Scientist: The target is an effector protein from Phytoplasma. Where does the minibinder sit on it?

Colleague: Its two helices lie across a mostly helical surface with both hydrophobic and charged side chains. Every structure and binding effect here is computed, not measured.

Scientist: The target sequence is MFKNIFLIHNNLKNKLDQQKIQIQKNSEINVSDQKYTIKENSQNFKDKNLLDFIEKIYLQLQNKIHTIDDELKKCQTKNYNLNEQFVHNYKKLEEINQKISQITNSLNKKQQTLIQNKISTFKVDSLTPLQQQIHHLRKKQSQLAEEIKNIKIQIKTIKKDKIDLEQAKSIYHLVLYELSQYNNNITITIEN

The starting binder is MSEEEREAFRELQEAFEEFLRSSFRFSRQGGSSPELKERMLRDLERFMDALDRYRRIRRRSRR

Predicted structure:
């Protein structure tokens, strides 16, 4: 049913990859503030209606590209902040794991001492502070594990959003380039 | 402009507007939505075909 769409997608992807290389080379000098301007070569252009339409396309696509660039900057900042939160929470989790291990060893040592001294009455109160510490730390451990899980989900979502934005931007650039290639009477001026 | 040229130009404008709408939906909602991506690419193909058709009609109508 949509096999022709896959063929078109592959052809457009190949054109997009070639166009990305060309645009990157041209735009390495003119980042973020680059504007595309179409000016009619009056000696060679014979269809004013088409020229007016193409100029409208360029203005609309330039605005869309600028909006996408702003959203991409937001995605980059959010991803950086989430990765910093992930590292921070993971370090906290490691510290809690070490504390639990230390307290568990202390609890085991106390239990062994009571057994070796053949104490006939085991008092829960002598172990209760350590058991309460372990309970508190395991609660924190569970809370951190859930927060880390949610951070991973958010990072994954941002990755998908970024890919979609980049693909839409590349398609807009492809349309701009293809229009200039199909109409030799149109001159594209890049303004700083 | 002939009636054929006017009709082809209107179809071209409509195809571009459809492409803009589907590309906007894809950029804002797409994520892993193959359906939205496929719709955007189909609308792009229709726009490019409409452009080629309009240009052929204009060339045939000129001396």
């Amino acid at each position: 049913m949509f096999k022709n769409i896959f063929l078109i997608h592959n052809n457009l992807k190949n054109k997009l990859d070639q166009q990305k290389i060309q645009i990157q080379k041209n735009s390495e000098i003119n980042v973020s503030d680059q504007k595309y301007t179409i000016k009619e070569n009056s000696q060679n252009f014979k269809d004013k209606n088409l020229l007016d339409f193409i100029e409208k396309i360029y203005l609309q696509l330039q605005n869309k590209i600028h909006t996408i660039d702003d959203e991409l900057k937001k995605c980059q900042t959010k991803n950086y902040n989430l990765n910093e939160q992930f590292v921070h929470n993971y370090k906290k989790l490691e510290e809690i794991n070490q504390k639990i291990s230390q307290i568990t060893n202390s609890l085991n040592k106390k239990q062994q001492t009571l057994i070796q001294n053949k104490i006939s009455t085991f008092k829960v109160d002598s172990l209760t502070p350590l058991q309460q510490q372990i309970h508190h730390l395991r609660k924190k451990q569970s809370q951190l594990a859930e927060e880390i899980k949610n951070i991973k989900i958010q990072i994954k979502t941002i990755k998908k959003d970024k890919i979609d934005l980049e693909q839409a931007k590349s398609i807009y650039h492809l349309v701009l380039y293809e229009l200039s290639q199909y109409n030799n009477n149109i001159t594209i001026t890049i303004e700083n | 402009m002939s009636e054929e040229e006017r009709e082809a130009f209107r179809e071209l404008q409509e195809a571009f507007e459809e492409f803009l709408r589907s590309s906007f939906r894809f950029s804002r909602q797409g994520g892993s939505s193959p359906e939205l991506k496929e719709r955007m690419l189909r609308d792009l193909e229709r726009f490019m075909d409409a452009l080629d058709r309009y240009r052929r009609i204009r060339r045939r109508s000129r001396r």

The first variant changes binder Glu38 and Arg58 to Ala. Glu38 grazes target Ile5, and Arg58 forms a salt bridge with target Asp47. Predicted binding stays about equal: true or false?

Colleague: True. Ala38 has no stable contact and Ala58 only brushes Asp47, so the bridge seems dispensable. The starting design remains the current lead.

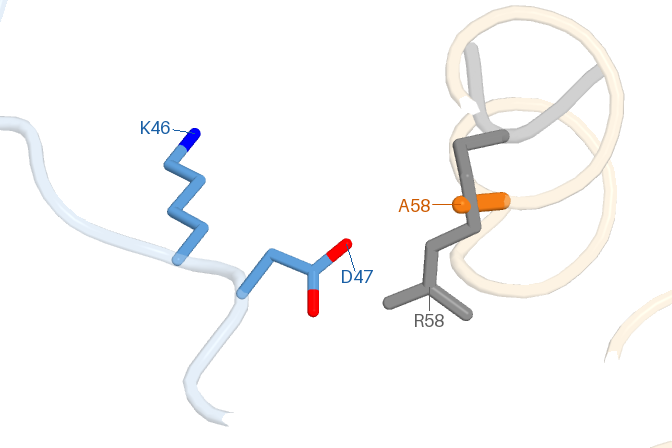
Arg58 to Ala near target Lys46 and Asp47, with the old side chain gray, the new one orange and target residues blue. The close-ups each come from a single predicted structure, whose polar contacts are dashed; the text follows the consensus of the predictions, so the two can differ.

Scientist: Binder Ser23 packs against target Tyr172 and hydrogen-bonds to it. Does Ser23 to Val weaken or strengthen the predicted grip?

Colleague: It weakens it, and no reliable pose emerges. Valine lacks the hydroxyl and adds branched bulk, either of which could matter.

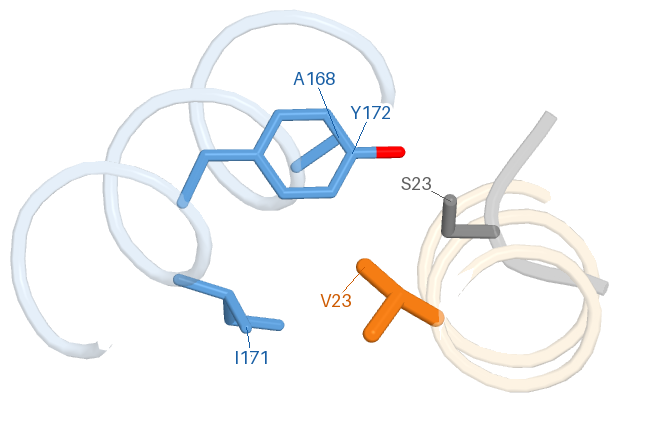
Ser23 to Val beside target Ala168, Ile171 and Tyr172.

Scientist: Binder Phe9 rests on target Asn49 and Phe53. Would Phe9 to Met leave binding unaffected?

Colleague: No, predicted binding drops and the placement becomes uncertain. A flexible chain probably cannot replace a flat ring against Phe53.

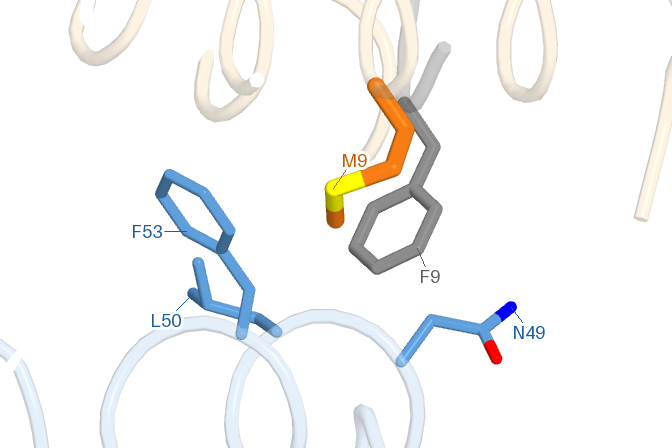
Phe9 to Met beside target Asn49, Leu50 and Phe53.

Scientist: How does binding shift with binder Phe9 to Leu plus Met48 to Lys? Besides those Phe9 contacts, Met48 lies against target Glu178 and Tyr182.

Colleague: Downward, the prediction says, with no dependable pose. Losing the ring again is a plausible cause, but the two substitutions cannot be separated.

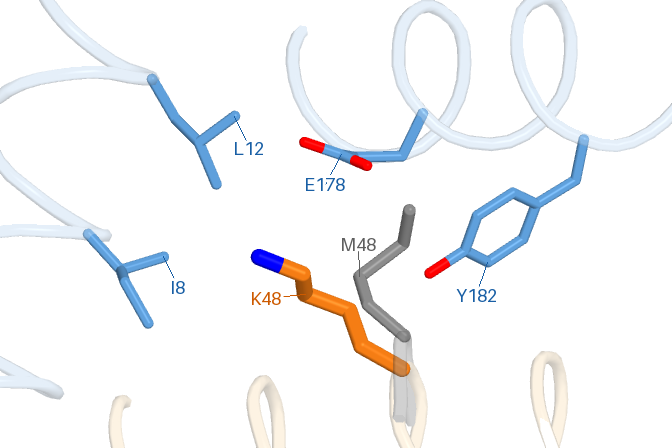
Met48 to Lys near target Ile8, Leu12, Glu178 and Tyr182.

Scientist: Take binder Gln13 to Ile, Leu20 to Ser and Arg62 to Glu. On the target, Gln13 meets Phe53, Leu20 skims Gln60 and Leu61, and Arg62 leans on Lys46. Gain, loss or wash?

Colleague: A predicted loss. The binder has no convincing placement, so contacts cannot show which substitution is responsible.

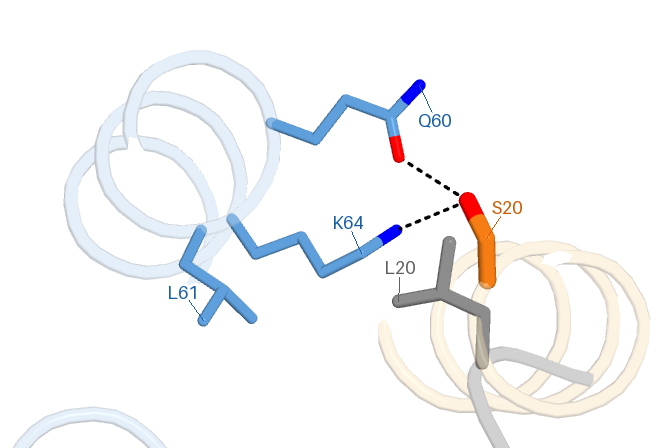
Leu20 to Ser near target Gln60, Leu61 and Lys64.

Scientist: Neither Gln29, in the binder's loop, nor Arg59, in its second helix, touches the target consistently. Gln29 to Pro with Arg59 to Ile binds about like the current lead: true or false?

Colleague: False. It is predicted to bind far better and becomes the current lead. Pro29 just brushes target Asp161 and Ile59 makes no lasting contact, so direct contacts explain little. Proline may stiffen the loop, though this pair cannot establish that.

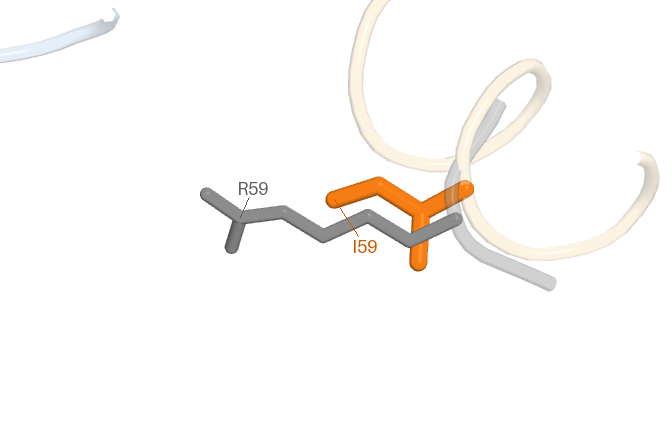
Arg59 to Ile, with no target residue close enough to draw.

Scientist: Does binder Pro29 to Asn, at that light contact with target Asp161, strengthen or weaken the grip?

Colleague: It weakens the predicted grip greatly, and Asn29 loses the contact. Binder Gly31 gains a backbone hydrogen bond to target Asp164, but Gly30 loses its own to Asp161. Binder Ser32 and Leu44 also come off target Asp164 and Leu12. This suggests proline holds the loop in a useful shape.

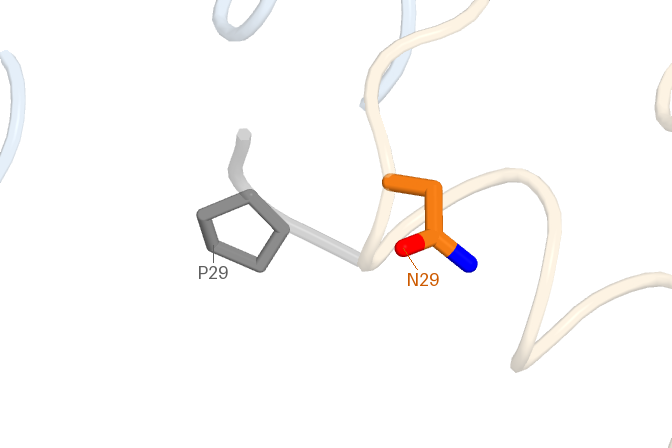
Pro29 to Asn, with the old binder laid onto the new pose and no target residue near enough to draw.

Scientist: Binder Phe16 covers target Phe53, Ile57 and Leu61, while binder Leu41 touches target Ile5. Is binding unaffected by Phe16 to Leu with Leu41 to Phe?

Colleague: No, it is predicted to fall sharply. Leu16 no longer reaches Leu61, Phe41 adds target Ile8, Gln167 and Ile171, and the pose shifts. Binder Lys37 gains a hydrogen bond to target Gln167, but Gly30 and Tyr54 lose theirs to target Asp161 and Asp47, and Leu44 leaves target Leu12. Redistributing bulk may unseat the helices.

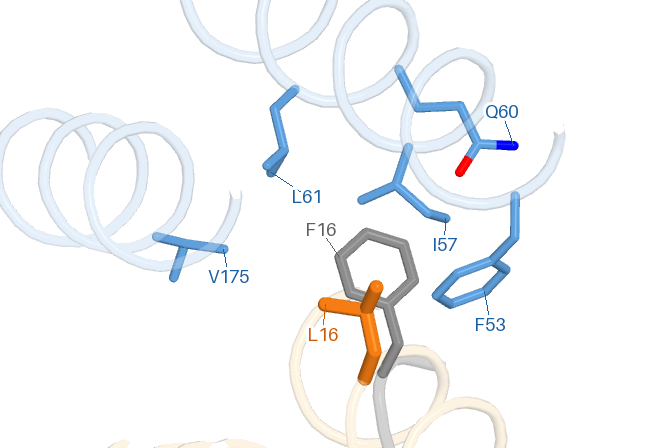
Phe16 to Leu among target Phe53, Ile57, Gln60, Leu61 and Val175.

Scientist: What shift comes with binder Leu20 to Gly and Phe24 to Tyr? Leu20 now rests on target Lys64, and Phe24 grazes both Lys64 and target Tyr172.

Colleague: A large predicted drop. Gly20 hardly reaches Lys64, and Tyr24 only skims Tyr172. Glycine removes packing and could loosen the helix, although Tyr24 may contribute.

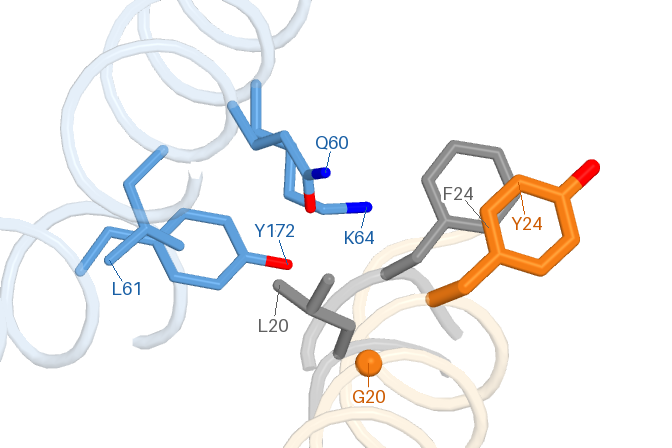
Leu20 to Gly and Phe24 to Tyr near target Gln60, Leu61, Lys64 and Tyr172.

Scientist: Binder Glu17 makes only glancing contact with target Gln60. Glu17 to Val: gain, loss or wash?

Colleague: A large predicted loss, without a trustworthy pose. So slight a contact doesn't explain it, but valine's poorer fit to helices might.

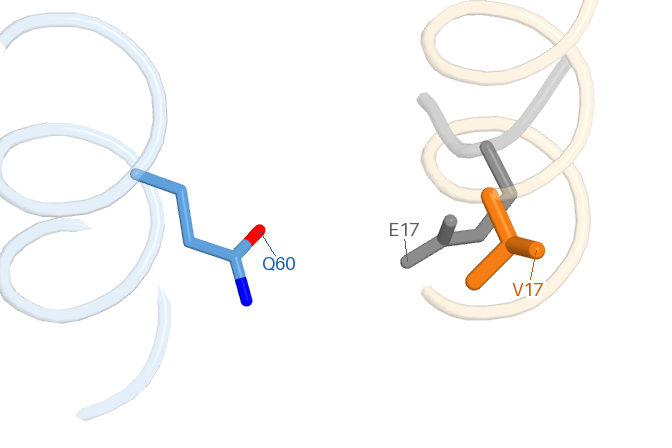
Glu17 to Val near target Gln60.

Scientist: Binder Met40 sits against target Ile171. The Met40 to Leu variant binds about like the current lead: true or false?

Colleague: False, it is predicted to bind far worse. Leu40 still meets Ile171, so the contacts give no explanation. Methionine's unbranched chain may simply fit better.

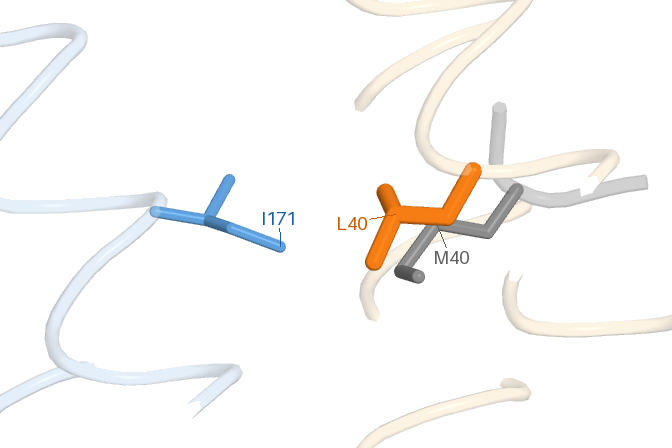
Met40 to Leu beside target Ile171.

Scientist: Pair Met40 to Leu with Leu41 to Tyr, where the binder touches target Ile171 and Ile5 respectively. Stronger or weaker than the current lead?

Colleague: Weaker in the prediction, though less severely than Leu40 alone. Leu40 keeps Ile171, while Tyr41 spans target Ile5, Ile8 and Ile171. That extra packing may partly compensate.

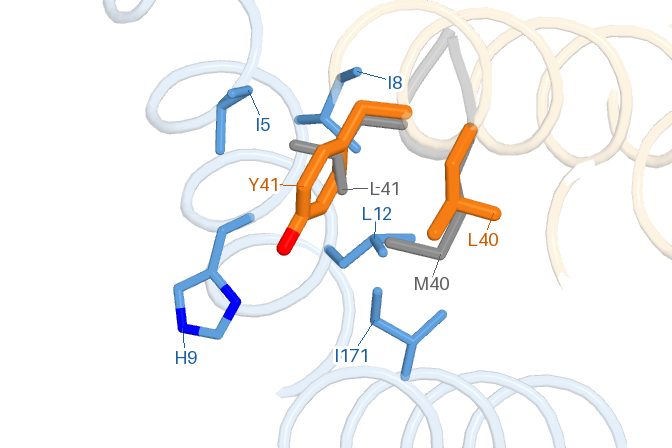
Met40 to Leu and Leu41 to Tyr near target Ile5, Ile8, His9, Leu12 and Ile171.

Scientist: Binder Leu20 lies on target Lys64, and Pro29 brushes target Asp161. Would Leu20 to Ile with Pro29 to Arg leave binding unchanged?

Colleague: No, predicted binding drops. Ile20 merely skims target Gln60, Leu61, Lys64 and Tyr172, and Arg29 skims Asp161 and Asp164. Binder Gly30, Ser32 and Leu44 lose the same contacts as with Asn29, which hints at the missing proline.

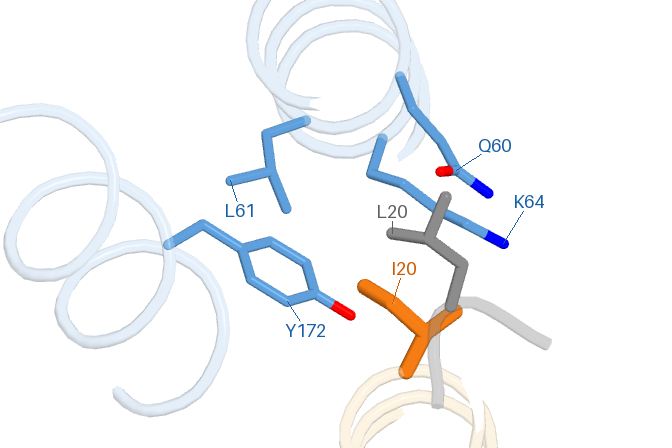
Leu20 to Ile near target Gln60, Leu61, Lys64 and Tyr172.

Scientist: How does binding move with binder Leu20 to Lys and Lys37 to His? Leu20 has its Lys64 contact, and Lys37 lightly touches target Gln167.

Colleague: Predicted binding barely moves, and the current lead stays. The pose is different, however: Lys20 has no persistent contact, and His37 lands on target Leu50 and Phe53. That says little about tolerance for lysine in the original pose.

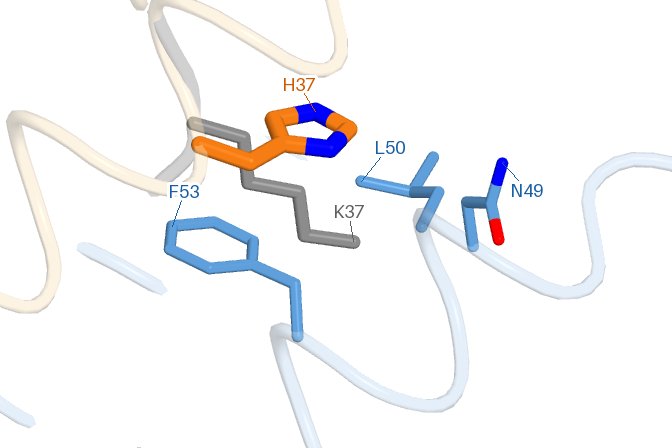
Lys37 to His near target Asn49, Leu50 and Phe53, with the old binder laid onto the new pose.

Scientist: Ser32, in the binder's loop, packs against target Asp164 and hydrogen-bonds to it. Ser32 to Gly: gain, loss or wash?

Colleague: A predicted gain, making this the current lead. Gly32 forms a backbone hydrogen bond with target Lys160 instead. Glycine's conformational freedom probably lets the loop turn toward that partner.

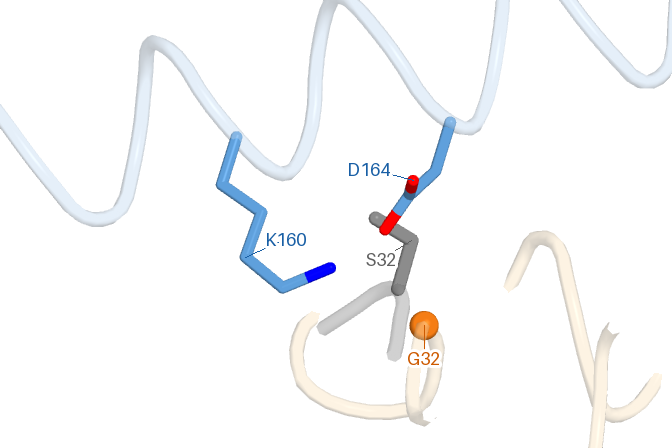
Ser32 to Gly near target Lys160 and Asp164.

Scientist: Consider binder Phe9 to Gln, Pro34 to Trp and Arg62 to Leu. Phe9 contacts target Asn49 and Phe53, Pro34 has no regular partner, and Arg62 now rests on target Phe45. Binding stays about equal: true or false?

Colleague: False. Predicted binding is far worse and the pose is unresolved. That fits the other Phe9 replacements, though any of the three could contribute.

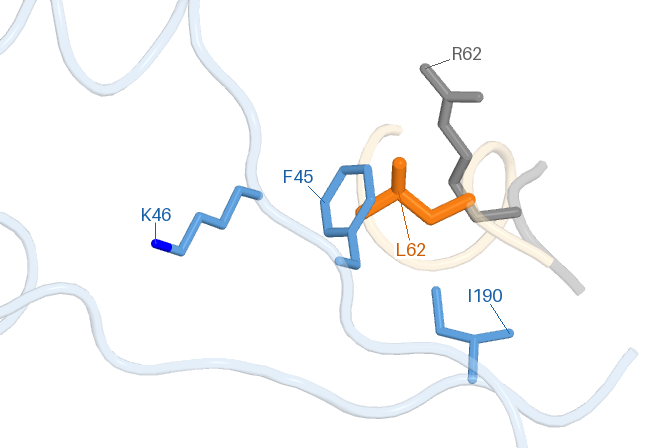
Arg62 to Leu near target Phe45, Lys46 and Ile190, with the variant laid onto the earlier design's pose.

Scientist: Do binder Phe24 to Asp, Ser27 to Lys and Met48 to Arg weaken or strengthen the grip? On the target, Phe24 grazes Lys64 and Tyr172, Ser27 grazes Leu165 and Ala168, and Met48 lies against Glu178.

Colleague: They strengthen it in the prediction, and all three carry into the current lead. Asp24 forms a salt bridge with Lys64, and Arg48 forms one with Glu178. Lys27 stretches over target Ile68, Ala168 and Tyr172, while binder Leu20 regains packing on Lys64. Matched charges and longer reach probably help, but no single substitution can take the credit.

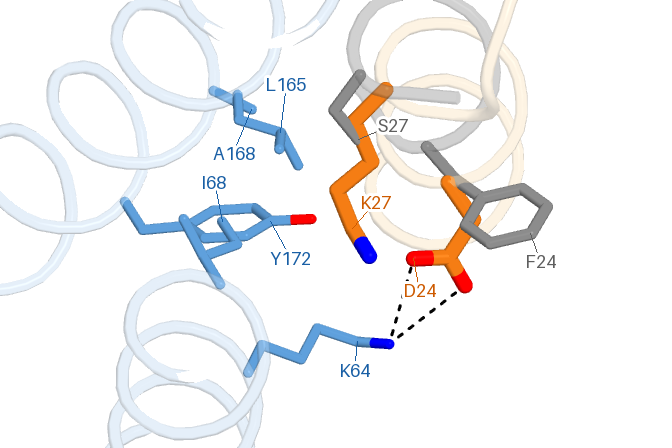
Phe24 to Asp and Ser27 to Lys near target Lys64, Ile68, Leu165, Ala168 and Tyr172.

Scientist: Binder Glu5 and Ser22 have no stable target contacts, while Arg58 bridges to target Asp47. Is binding unaffected by Glu5 to Arg, Ser22 to Ala and Arg58 to Ala?

Colleague: Yes, the prediction is essentially unchanged, so the current lead stays. Arg5 takes over the Asp47 bridge, Ala58 brushes target Phe45 and Asp47, and Ala22 remains uninvolved.

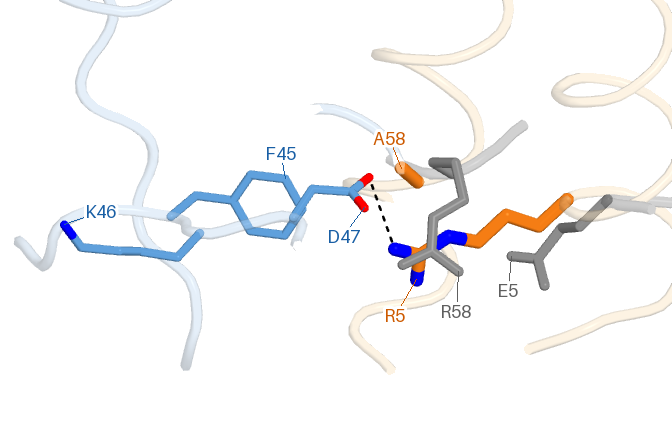
Glu5 to Arg and Arg58 to Ala near target Phe45, Lys46 and Asp47.

Scientist: Which design is best overall?

Colleague: The one carrying Asp24, Lys27, Pro29, Gly32, Arg48 and Ile59. It has a confident modelled interface and is predicted to bind far better than the start.

Its sequence is MSEEEREAFRELQEAFEEFLRSSDRFKRPGGGSPELKERMLRDLERFRDALDRYRRIRIRSRR

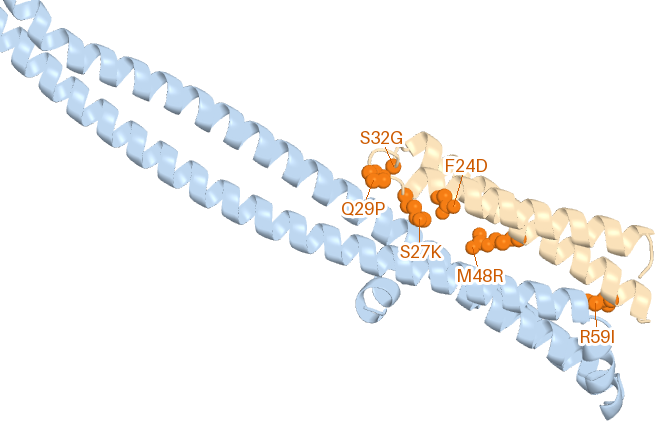
The final complex, with the target pale blue, the binder pale orange and side chains that differ from the start as orange spheres.

Scientist: So what does this target want from a binder?

Colleague: The predictions favor aromatic rings at binder positions 9 and 16 against target Phe53, with Phe19 covering target Ile171, Tyr172 and Val175, although Phe19 is never varied. They favor a small hydroxyl side chain at 23 for Tyr172, methionine at 40 for Ile171, and a loop with Pro29 and Gly32 presenting its backbone to target Asp161 and Lys160.

As a set, binder Asp24, Lys27 and Arg48 suit target Lys64, the Ala168 patch and Glu178, whereas a salt bridge to target Asp47 looks optional. The predictions argue against replacing binder Phe9 or Pro29, putting valine at 17 or 23, or using leucine at 40, and more tentatively against shrinking Phe16 or Leu20.